Target, the stress-response A/B barrel domain-containing protein of an unclassified Polynucleobacter (possibly a single domain of it): MKSTVANVAGYHHVSIYQLLPTALGASRTENTVKLRNWLNQIVANSPEIIGFELIQGNDSSDSANNILMRVVYRNTDGLAKTRSNPEHQKMMAWFSQVSDSKRMNVDYWVSA

Starting nanobody, numbered sequentially along the chain: EVQLVESGGGLVQAGGSLRLSCVASGITVRTAFLAWYRQPPGNERDWVATIYRESPVYADSVKGRFTVSRDNAKNTLYLQMNSLEPEDTATYYCWDYDNDIWGQGTLVTVSS

Backbone model:
Amino acid sequence: MKSTVANVAGYHHVSIYQLLPTALGASRTENTVKLRNWLNQIVANSPEIIGFELIQGNDSSDSANNILMRVVYRNTDGLAKTRSNPEHQKMMAWFSQVSDSKRMNVDYWVSA
Amino acid sequence: EVQLVESGGGLVQAGGSLRLSCVASGITVRTAFLAWYRQPPGNERDWVATIYRESPVYADSVKGRFTVSRDNAKNTLYLQMNSLEPEDTATYYCWDYDNDIWGQGTLVTVSS
């Protein structure tokens, strides 16, 4: 039986983006580590988030630098709470300076 | 196409007030997830305030002095800045979270 975060029932916010090769004195690799750690910290303190994954693209393709992020909320009130979280806003301020500003998002429901 | 245009910046003495405007097109300000950020000269971009629907949230450094509001008929987001301090000197940006779009900014200079 396969089980993935993509099958968790809830409100899914999915983003695809790239980090810049270098930004704020750090490499893409260094900034990816910082991003992952910061997101894990936010998720750990966010009971409204019921699923989370961060997947890097395959090294052997033009998508190698793409990151797929999935955040699953119990409902849209959870999304609003996360968007109002000051730590999340601080991360987004930093993120805006290390990403290529071509983030794409999709939101949808997955039923139980 | 989403576009954000800030205005209202200028030179003001400490203790003074300014109101910044962010005129939006391609999105509806009433329902958008929007924020004000600022970048002091030579420093990183800092979060100032966020509004989603009717729920504004402020950075501690501006709480009680700054107020975010909207005029839905003009599709415009405002930042009312009172009791300005020299530390508030920065270029102020509005930002649309879902589209990851920034305006070009408006400069606020607070003299002592």

All structures and effects described here were computed, and no binding was measured.

The first mutant combined A32S, R53F and Y97R on the starting nanobody, which served as the reference. Ala32 and Arg53 had no steady target contact, while Tyr97 in CDR3 lay against the target's Arg83 and Met92 and hydrogen-bonded through its backbone to Arg103. Swapped into the reference, the replacements severely impaired predicted binding. No reliable pose emerged. An arginine beside two target arginines may have been repelled, although its effect could not be separated from the others.

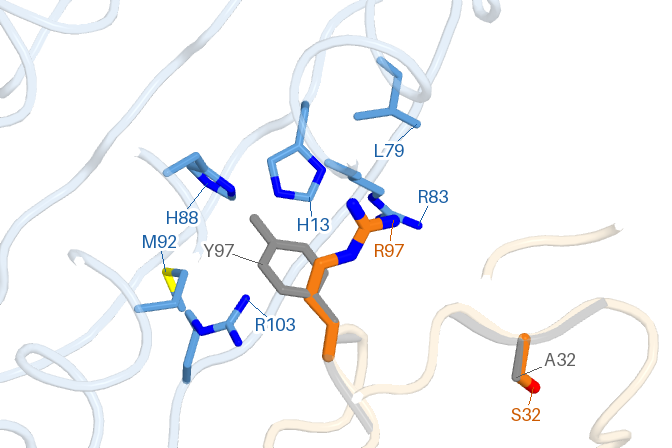
Y97R and A32S overlaid on the reference pose near the target's Arg83, Met92 and Arg103, with old side chains gray, new ones orange and target residues blue. Throughout, dashed lines are the polar contacts of just the one model drawn; some don't hold up in repeat predictions, and the text doesn't count them.

F33W, T50L and Y97L came next. Phe33 in CDR1 rested on the target's Arg83, Thr50 in CDR2 hydrogen-bonded to its Gln89, and Tyr97 covered its Arg83 and Met92. Against the reference, this mutant likely lost on binding by a wide margin. Its placement was uncertain. Leucine cannot reproduce the hydrogen bond of a threonine hydroxyl, which was one possible cost among the three replacements.

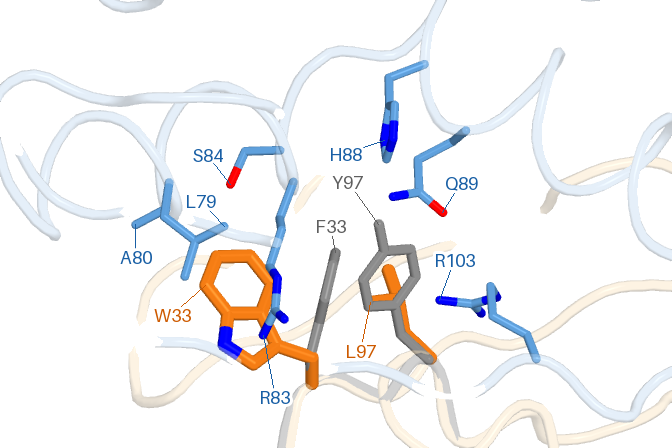
F33W and Y97L overlaid on the reference pose near the target's Arg83, His88 and Gln89.

T50S and Y97K shortened the threonine bonded to the target's Gln89 and exchanged the ring on its Arg83 and Met92 for lysine. The predicted affinity came out far behind the reference, with no dependable pose. Serine retained a hydroxyl, so suspicion fell more on the positive charge near the target's arginines, though neither replacement was tested alone.

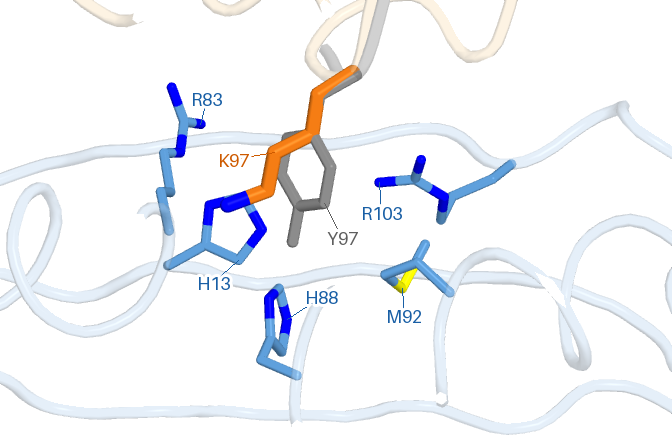
Y97K overlaid on the reference pose beside the target's Arg83, Met92 and Arg103.

The next mutant carried S55N, D98I and D100L. Ser55 in CDR2 only grazed the target's Ser84. In CDR3, Asp98 formed a salt bridge with the target's Arg83 and a backbone hydrogen bond to its Asn105, and Asp100 leaned on its Ser101. Modelling placed the mutant far below the reference and could not settle on a pose. Removing both acids may have weakened attraction to this arginine-bearing patch.

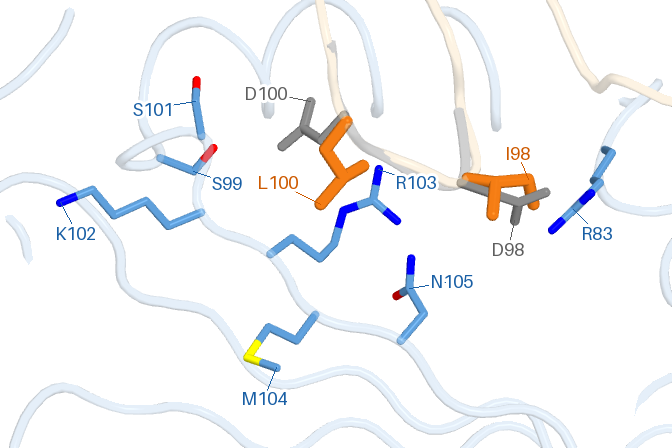
D98I and D100L overlaid on the reference pose near the target's Arg83, Ser101 and Arg103.

S55D alone put an acid where the nanobody's serine had brushed the target's Ser84. Swapped into the reference, it impaired predicted binding. The complex was not modelled with confidence, and so faint an original contact did not explain the loss.

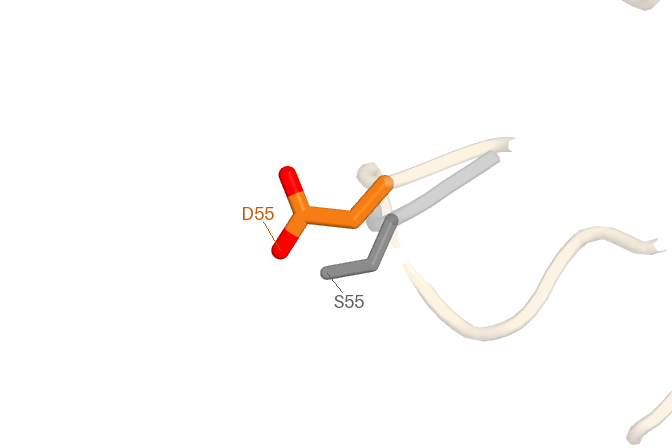
S55D, with no target residue close enough to be drawn.

Y52H and D100L replaced the CDR2 tyrosine lying on the target's Ala80 and the aspartate next to its Ser101. Against the reference, the pair likely lost heavily on binding. No trustworthy pose was found. The smaller histidine may have covered the alanine less well, or leucine may have fitted poorly beside the target's loop.

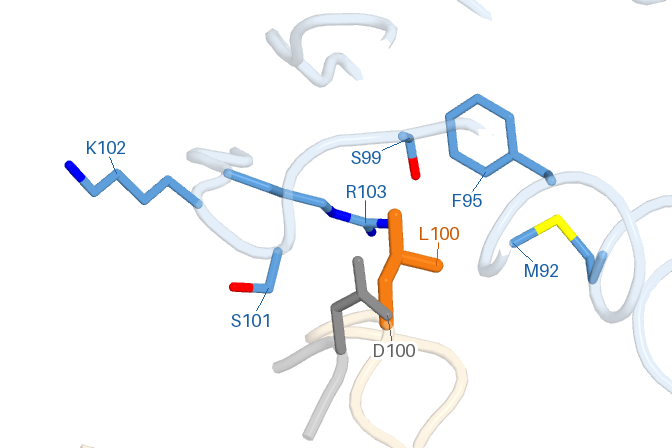
D100L near the target's Ser99, Ser101 and Arg103.

S55A, D98Q and D100S revisited the nanobody positions facing the target's Ser84, Arg83 and Ser101, respectively. The computed affinity came out far behind the reference, and the binding geometry was unresolved. Polar substitutes for the two aspartates thus fared poorly too, consistent with a role for charge, although Ser55 had also changed.

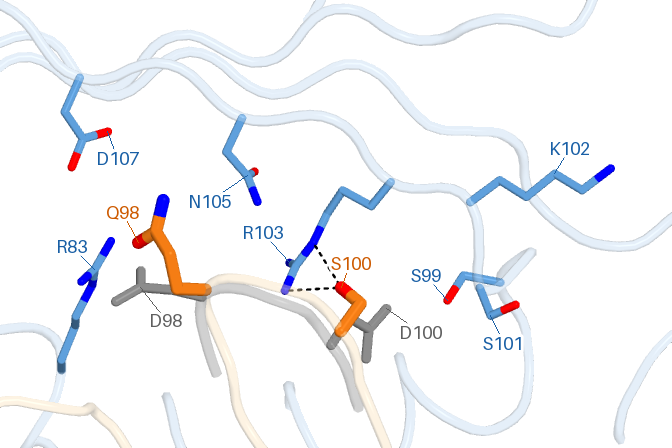
D98Q and D100S near the target's Arg83, Ser101, Arg103 and Asn105.

V57T and D100Q altered the CDR2 valine resting on the target's Ser84 and the aspartate against its Ser101. Modelling placed this mutant above the reference, and it became the new reference. Thr57 lay against the target's Pro86, Gln89 and Lys90 and hydrogen-bonded to Gln89. Gln100 bonded to the backbone of the target's Ser101 and Arg103. Elsewhere, the nanobody's Phe33 reached the target's His88, and its framework Tyr37 and Arg45 engaged the target's Gln97. The added hydroxyl and the longer amide probably both offered useful hydrogen bonds, but their shares were unknown.

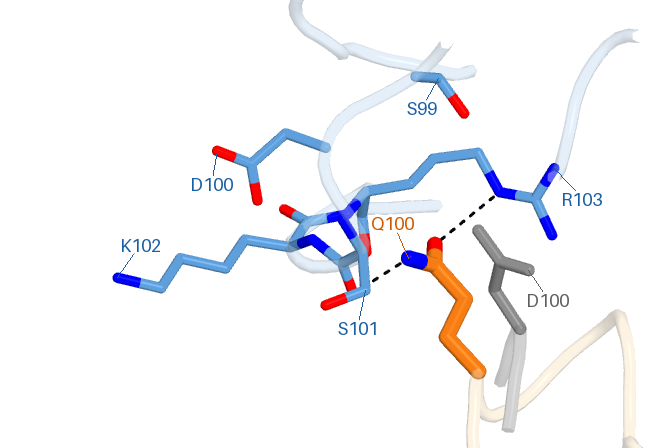
D100Q beside the target's loop from Ser99 to Arg103.

T57F, Y97A and Q100M followed. Thr57 had been bonded to the target's Gln89, Tyr97 now sat on its Met92 and Ala93, and Gln100 held its loop backbone. Swapped into the reference, the replacements sharply impaired predicted binding and left no credible pose. Phenylalanine may have been too bulky for the threonine's site and could not supply its hydroxyl, but the cause was not isolated.

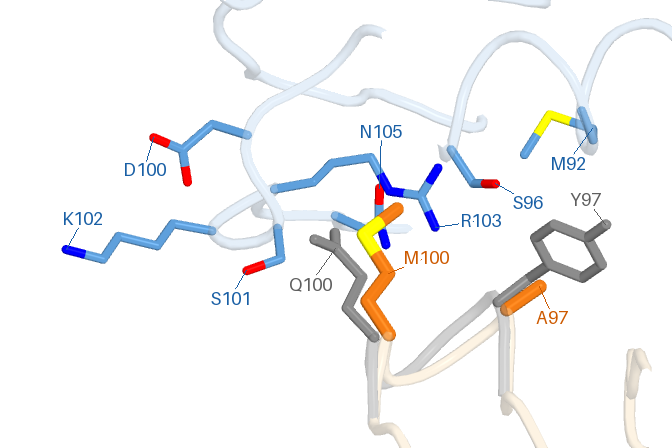
Q100M and Y97A overlaid on the reference pose near the target's Met92, Ser101 and Arg103.

W95Q, Y97I and D98W remodelled CDR3, where Trp95 touched the target's Ser96, Tyr97 its Met92 and Ala93, and Asp98 paired with its Arg83. Against the reference, the mutant likely tied on binding, and it was not carried forward. Gln95 hydrogen-bonded to the target's Ser96, Ile97 kept contact with Met92, and Trp98 lay on Arg83 with its backbone bonded to Arg103. The nanobody's Gln100 gained backbone partners, while its Phe33 left the target's Arg83. Gains and losses apparently balanced, suggesting that an aromatic face on the arginine could stand in for the salt bridge in this setting.

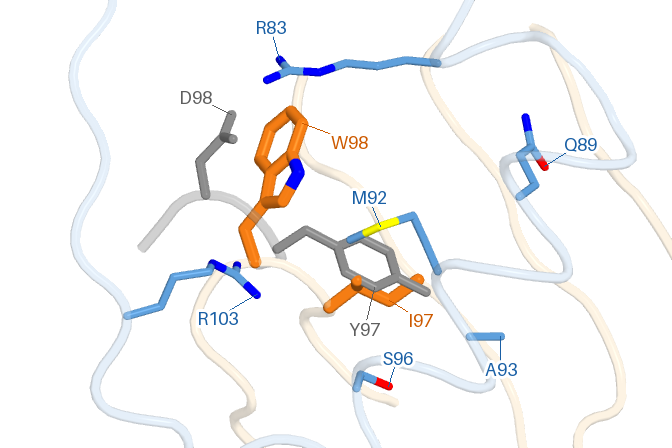
Y97I and D98W near the target's Arg83, Met92 and Arg103.

T57V, Y97W and Q100N changed the threonine bonded to the target's Gln89, the tyrosine on its Met92 and Ala93, and the glutamine spanning its Ser101 and Arg103. The predicted affinity came out behind the reference. Val57 still touched the target's Pro86 and Gln89 but made no hydrogen bond, and the shorter Asn100 reached only Ser101. Trp97 spread over the target's Met92, Phe95 and Arg103, while the nanobody's Phe33 lost His88. The larger ring apparently did not make up for the lost polar contacts.

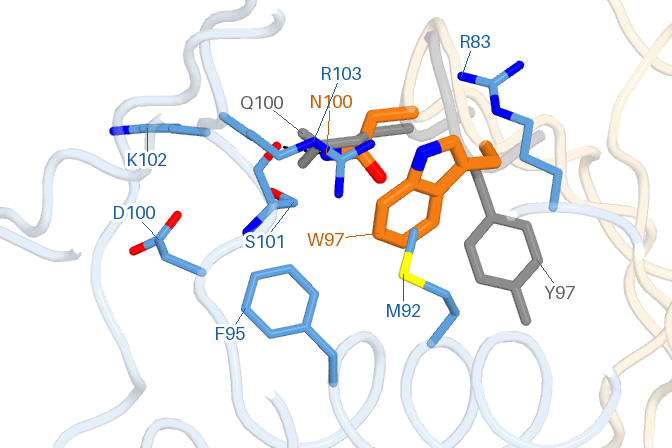
Y97W and Q100N near the target's Met92, Phe95, Ser101 and Arg103.

T50D and P56A both lay in CDR2, where Thr50 pressed on the target's Gln89 and Pro56 just skimmed it. Modelling placed the pair far below the reference, without a well-defined pose. Burying a charge against the glutamine may have been costly, and removing the proline may have loosened the loop.

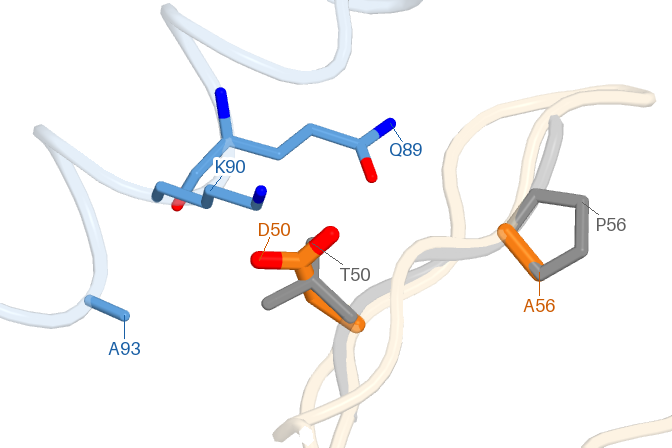
T50D and P56A overlaid on the reference pose near the target's Gln89, Lys90 and Ala93.

Q100M was then tried alone, replacing the amide bonded to the backbone of the target's Ser101 and Arg103. Swapped into the reference, it boosted predicted binding and was kept. Met100 lay along the same residues without hydrogen bonds, and the nanobody's Trp95 took over from Tyr37 in bonding to the target's Ser96. The glutamine's bonds were evidently dispensable, perhaps because a flexible nonpolar chain filled the space with less water to shed. The earlier loss with T57F and Y97A was therefore unlikely to have come from methionine alone.

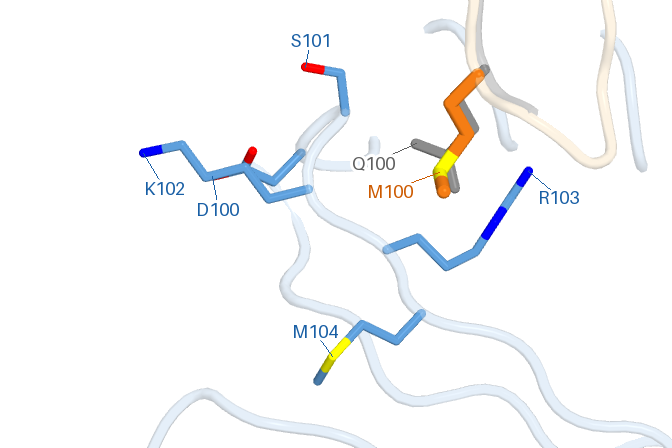
Q100M beside the target's Ser101, Lys102 and Arg103.

F33W, Y97G and M100D came next. Phe33 touched the target's Arg83, His88 and Met92, Tyr97 covered its Met92 and Ala93, and Met100 lay on its Ser101 and Arg103. Against the reference, this mutant likely won on binding, and it became the reference in turn. The pose shifted. Trp33 kept the phenylalanine's partners, added the target's Gln89, and hydrogen-bonded to Gln89 and the Arg83 backbone. Gly97 preserved the backbone bond to the target's Arg103, Asp100 bonded to its Ser96 and Ser101, and the framework's Tyr37 moved from its Gln97 to Gln89. Removing the tyrosine ring plausibly made room for the indole, which could explain why F33W had fared differently alongside Leu50 and Leu97.

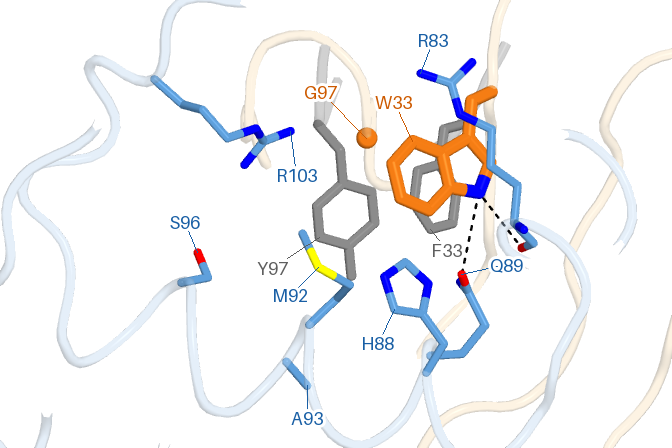
F33W and Y97G near the target's Arg83, His88, Gln89, Met92 and Arg103.

D100N neutralized the nanobody aspartate bonded to the target's Ser96 and Ser101 while keeping its size. The predicted affinity came out far behind the reference. Asn100 bonded only to the target's Ser101 backbone, the nanobody's Trp33 lost Gln89, and its Trp102 lost the hydrogen bond to Ser96. In this pose a carboxylate, a stronger acceptor than an amide, seemed to be needed between the serines, and its removal apparently loosened distant contacts too.

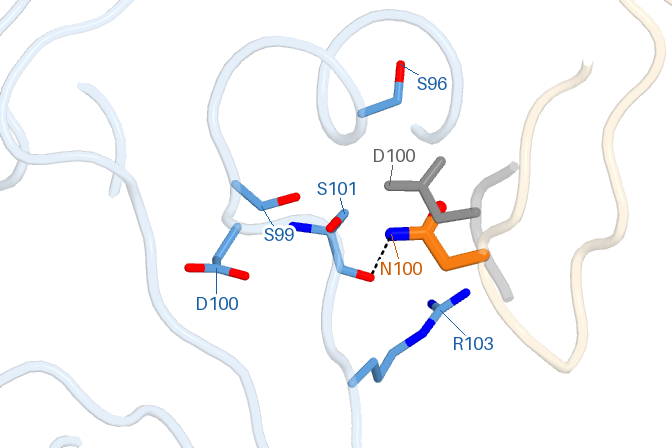
D100N near the target's Ser96, Ser101 and Arg103.

T57D and D100S replaced the threonine, now bonded to the target's Ser84 backbone, and the aspartate between its Ser96 and Ser101. Modelling placed the mutant far below the reference and yielded no reliable pose. Loss of the Asp100 carboxylate might have sufficed, and an aspartate at 57 would also lack the threonine's hydrogen-bond donor.

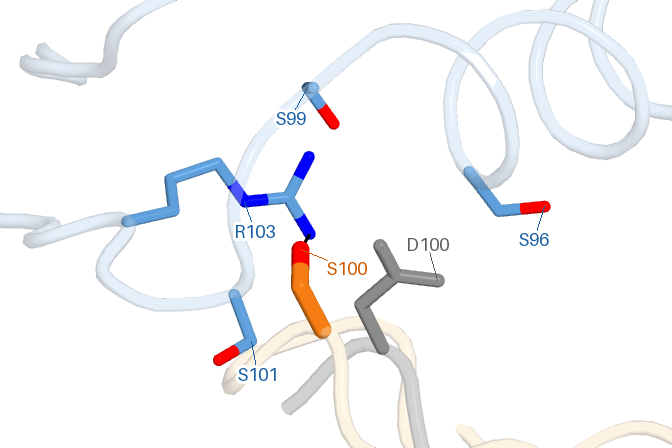
D100S near the target's Ser96, Ser99 and Ser101.

R53L and N99H were paired next. In this reference, Arg53 of CDR2 formed a salt bridge with the target's Asp77, bonded to its Thr76 backbone and lay on Ala80, whereas Asn99 scarcely met its Ser101. Swapped in, the replacements greatly impaired predicted binding. Neither new residue held a steady contact, and the nanobody's Trp33 lost its bond to the target's Gln89. The arginine was the likelier cause, since it had anchored this edge of the interface.

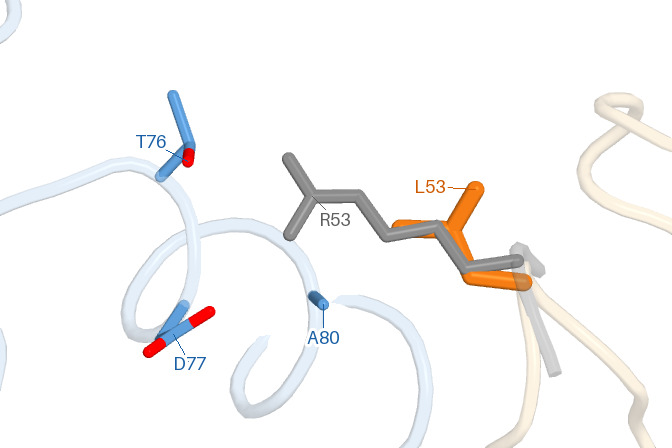
R53L near the target's Thr76, Asp77 and Ala80.

W33F restored phenylalanine where the indole had sat among the target's Arg83, His88, Gln89 and Met92. Against the reference, it likely lost on binding by a large margin. Phe33 made only glancing contact with Arg83 and Gln89, and the pose moved. The framework's Tyr37 lost its bonds to the target's Gln89 and Trp47 left Pro86, while Glu44 picked up the target's Leu24. This single replacement suggested that, with glycine at 97, the indole's bulk and NH group held the arrangement together.

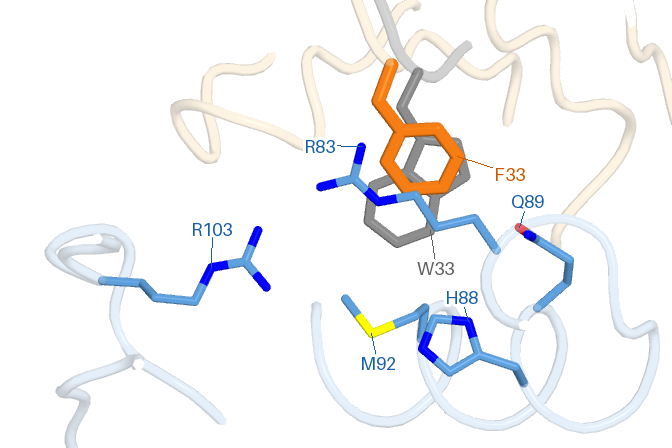
W33F near the target's Arg83, His88, Gln89 and Met92.

T50S and G97Y trimmed the threonine on the target's Gln89 and put a ring back on the glycine whose backbone bonded to its Arg103. The predicted affinity came out far behind the reference. Ser50 kept the hydrogen bond but not the packing, and Tyr97 contacted the target's Arg83, Met92 and Arg103. The pose shifted, and although the nanobody's Asp98 gained a backbone bond to the target's Asn105, Trp33 lost its hydrogen bonds and Tyr52 its bond to Arg83. The two rings probably competed for the same surface, though the missing threonine methyl may have contributed.

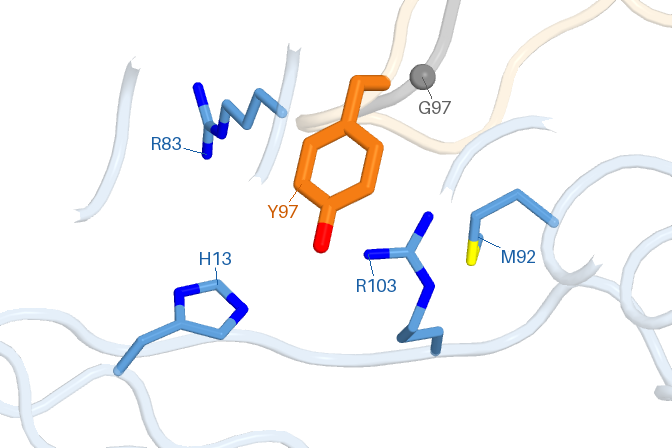
G97Y overlooking the target's Arg83, Met92 and Arg103.

The best design overall carried F33W, V57T and Y97G, with position 100 back at its original aspartate. It had a confidently modelled interface and was predicted to bind far better than the starting nanobody.

Its sequence: EVQLVESGGGLVQAGGSLRLSCVASGITVRTAWLAWYRQPPGNERDWVATIYRESPTYADSVKGRFTVSRDNAKNTLYLQMNSLEPEDTATYYCWDGDNDIWGQGTLVTVSS

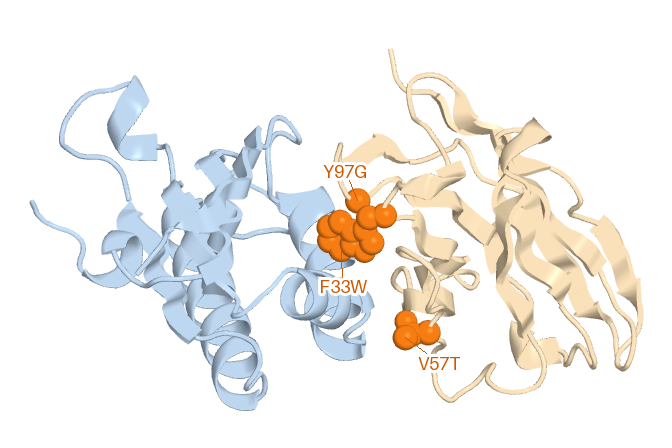
The whole final complex, with the target pale blue, the nanobody pale orange and side chains that differ from the start as orange spheres.

The predictions favored a binder centered on the target's helical Arg83, His88, Gln89 and Met92, with tryptophan at nanobody position 33 to cover them and donate a hydrogen bond, and glycine at 97 to leave room while bonding to the target's Arg103. Around the target's Gln89 they favored the hydroxyls of Tyr37 and Thr50, with Trp47 packed alongside and Trp95 on the target's Met92. Tyr52 lay on the target's Ala80 and Arg83, and Thr57 offered a small hydrogen-bonding side chain to its Ser84.

Charges were favored at the edges: the nanobody's Arg53 opposite the target's Asp77, Asp98 opposite Arg83, and Asp100 between Ser96 and Ser101, supported by Trp102 on Ser96. Position 100 depended on the pose, since methionine had served well before the shift. In the final arrangement, the predictions argued most directly against shrinking Trp33 or neutralizing Asp100. Less certainly, they disfavored a ring at 97 beside Trp33, a positive charge at 97, an acid at 55, and the replacement of Thr50, Arg53 or Thr57.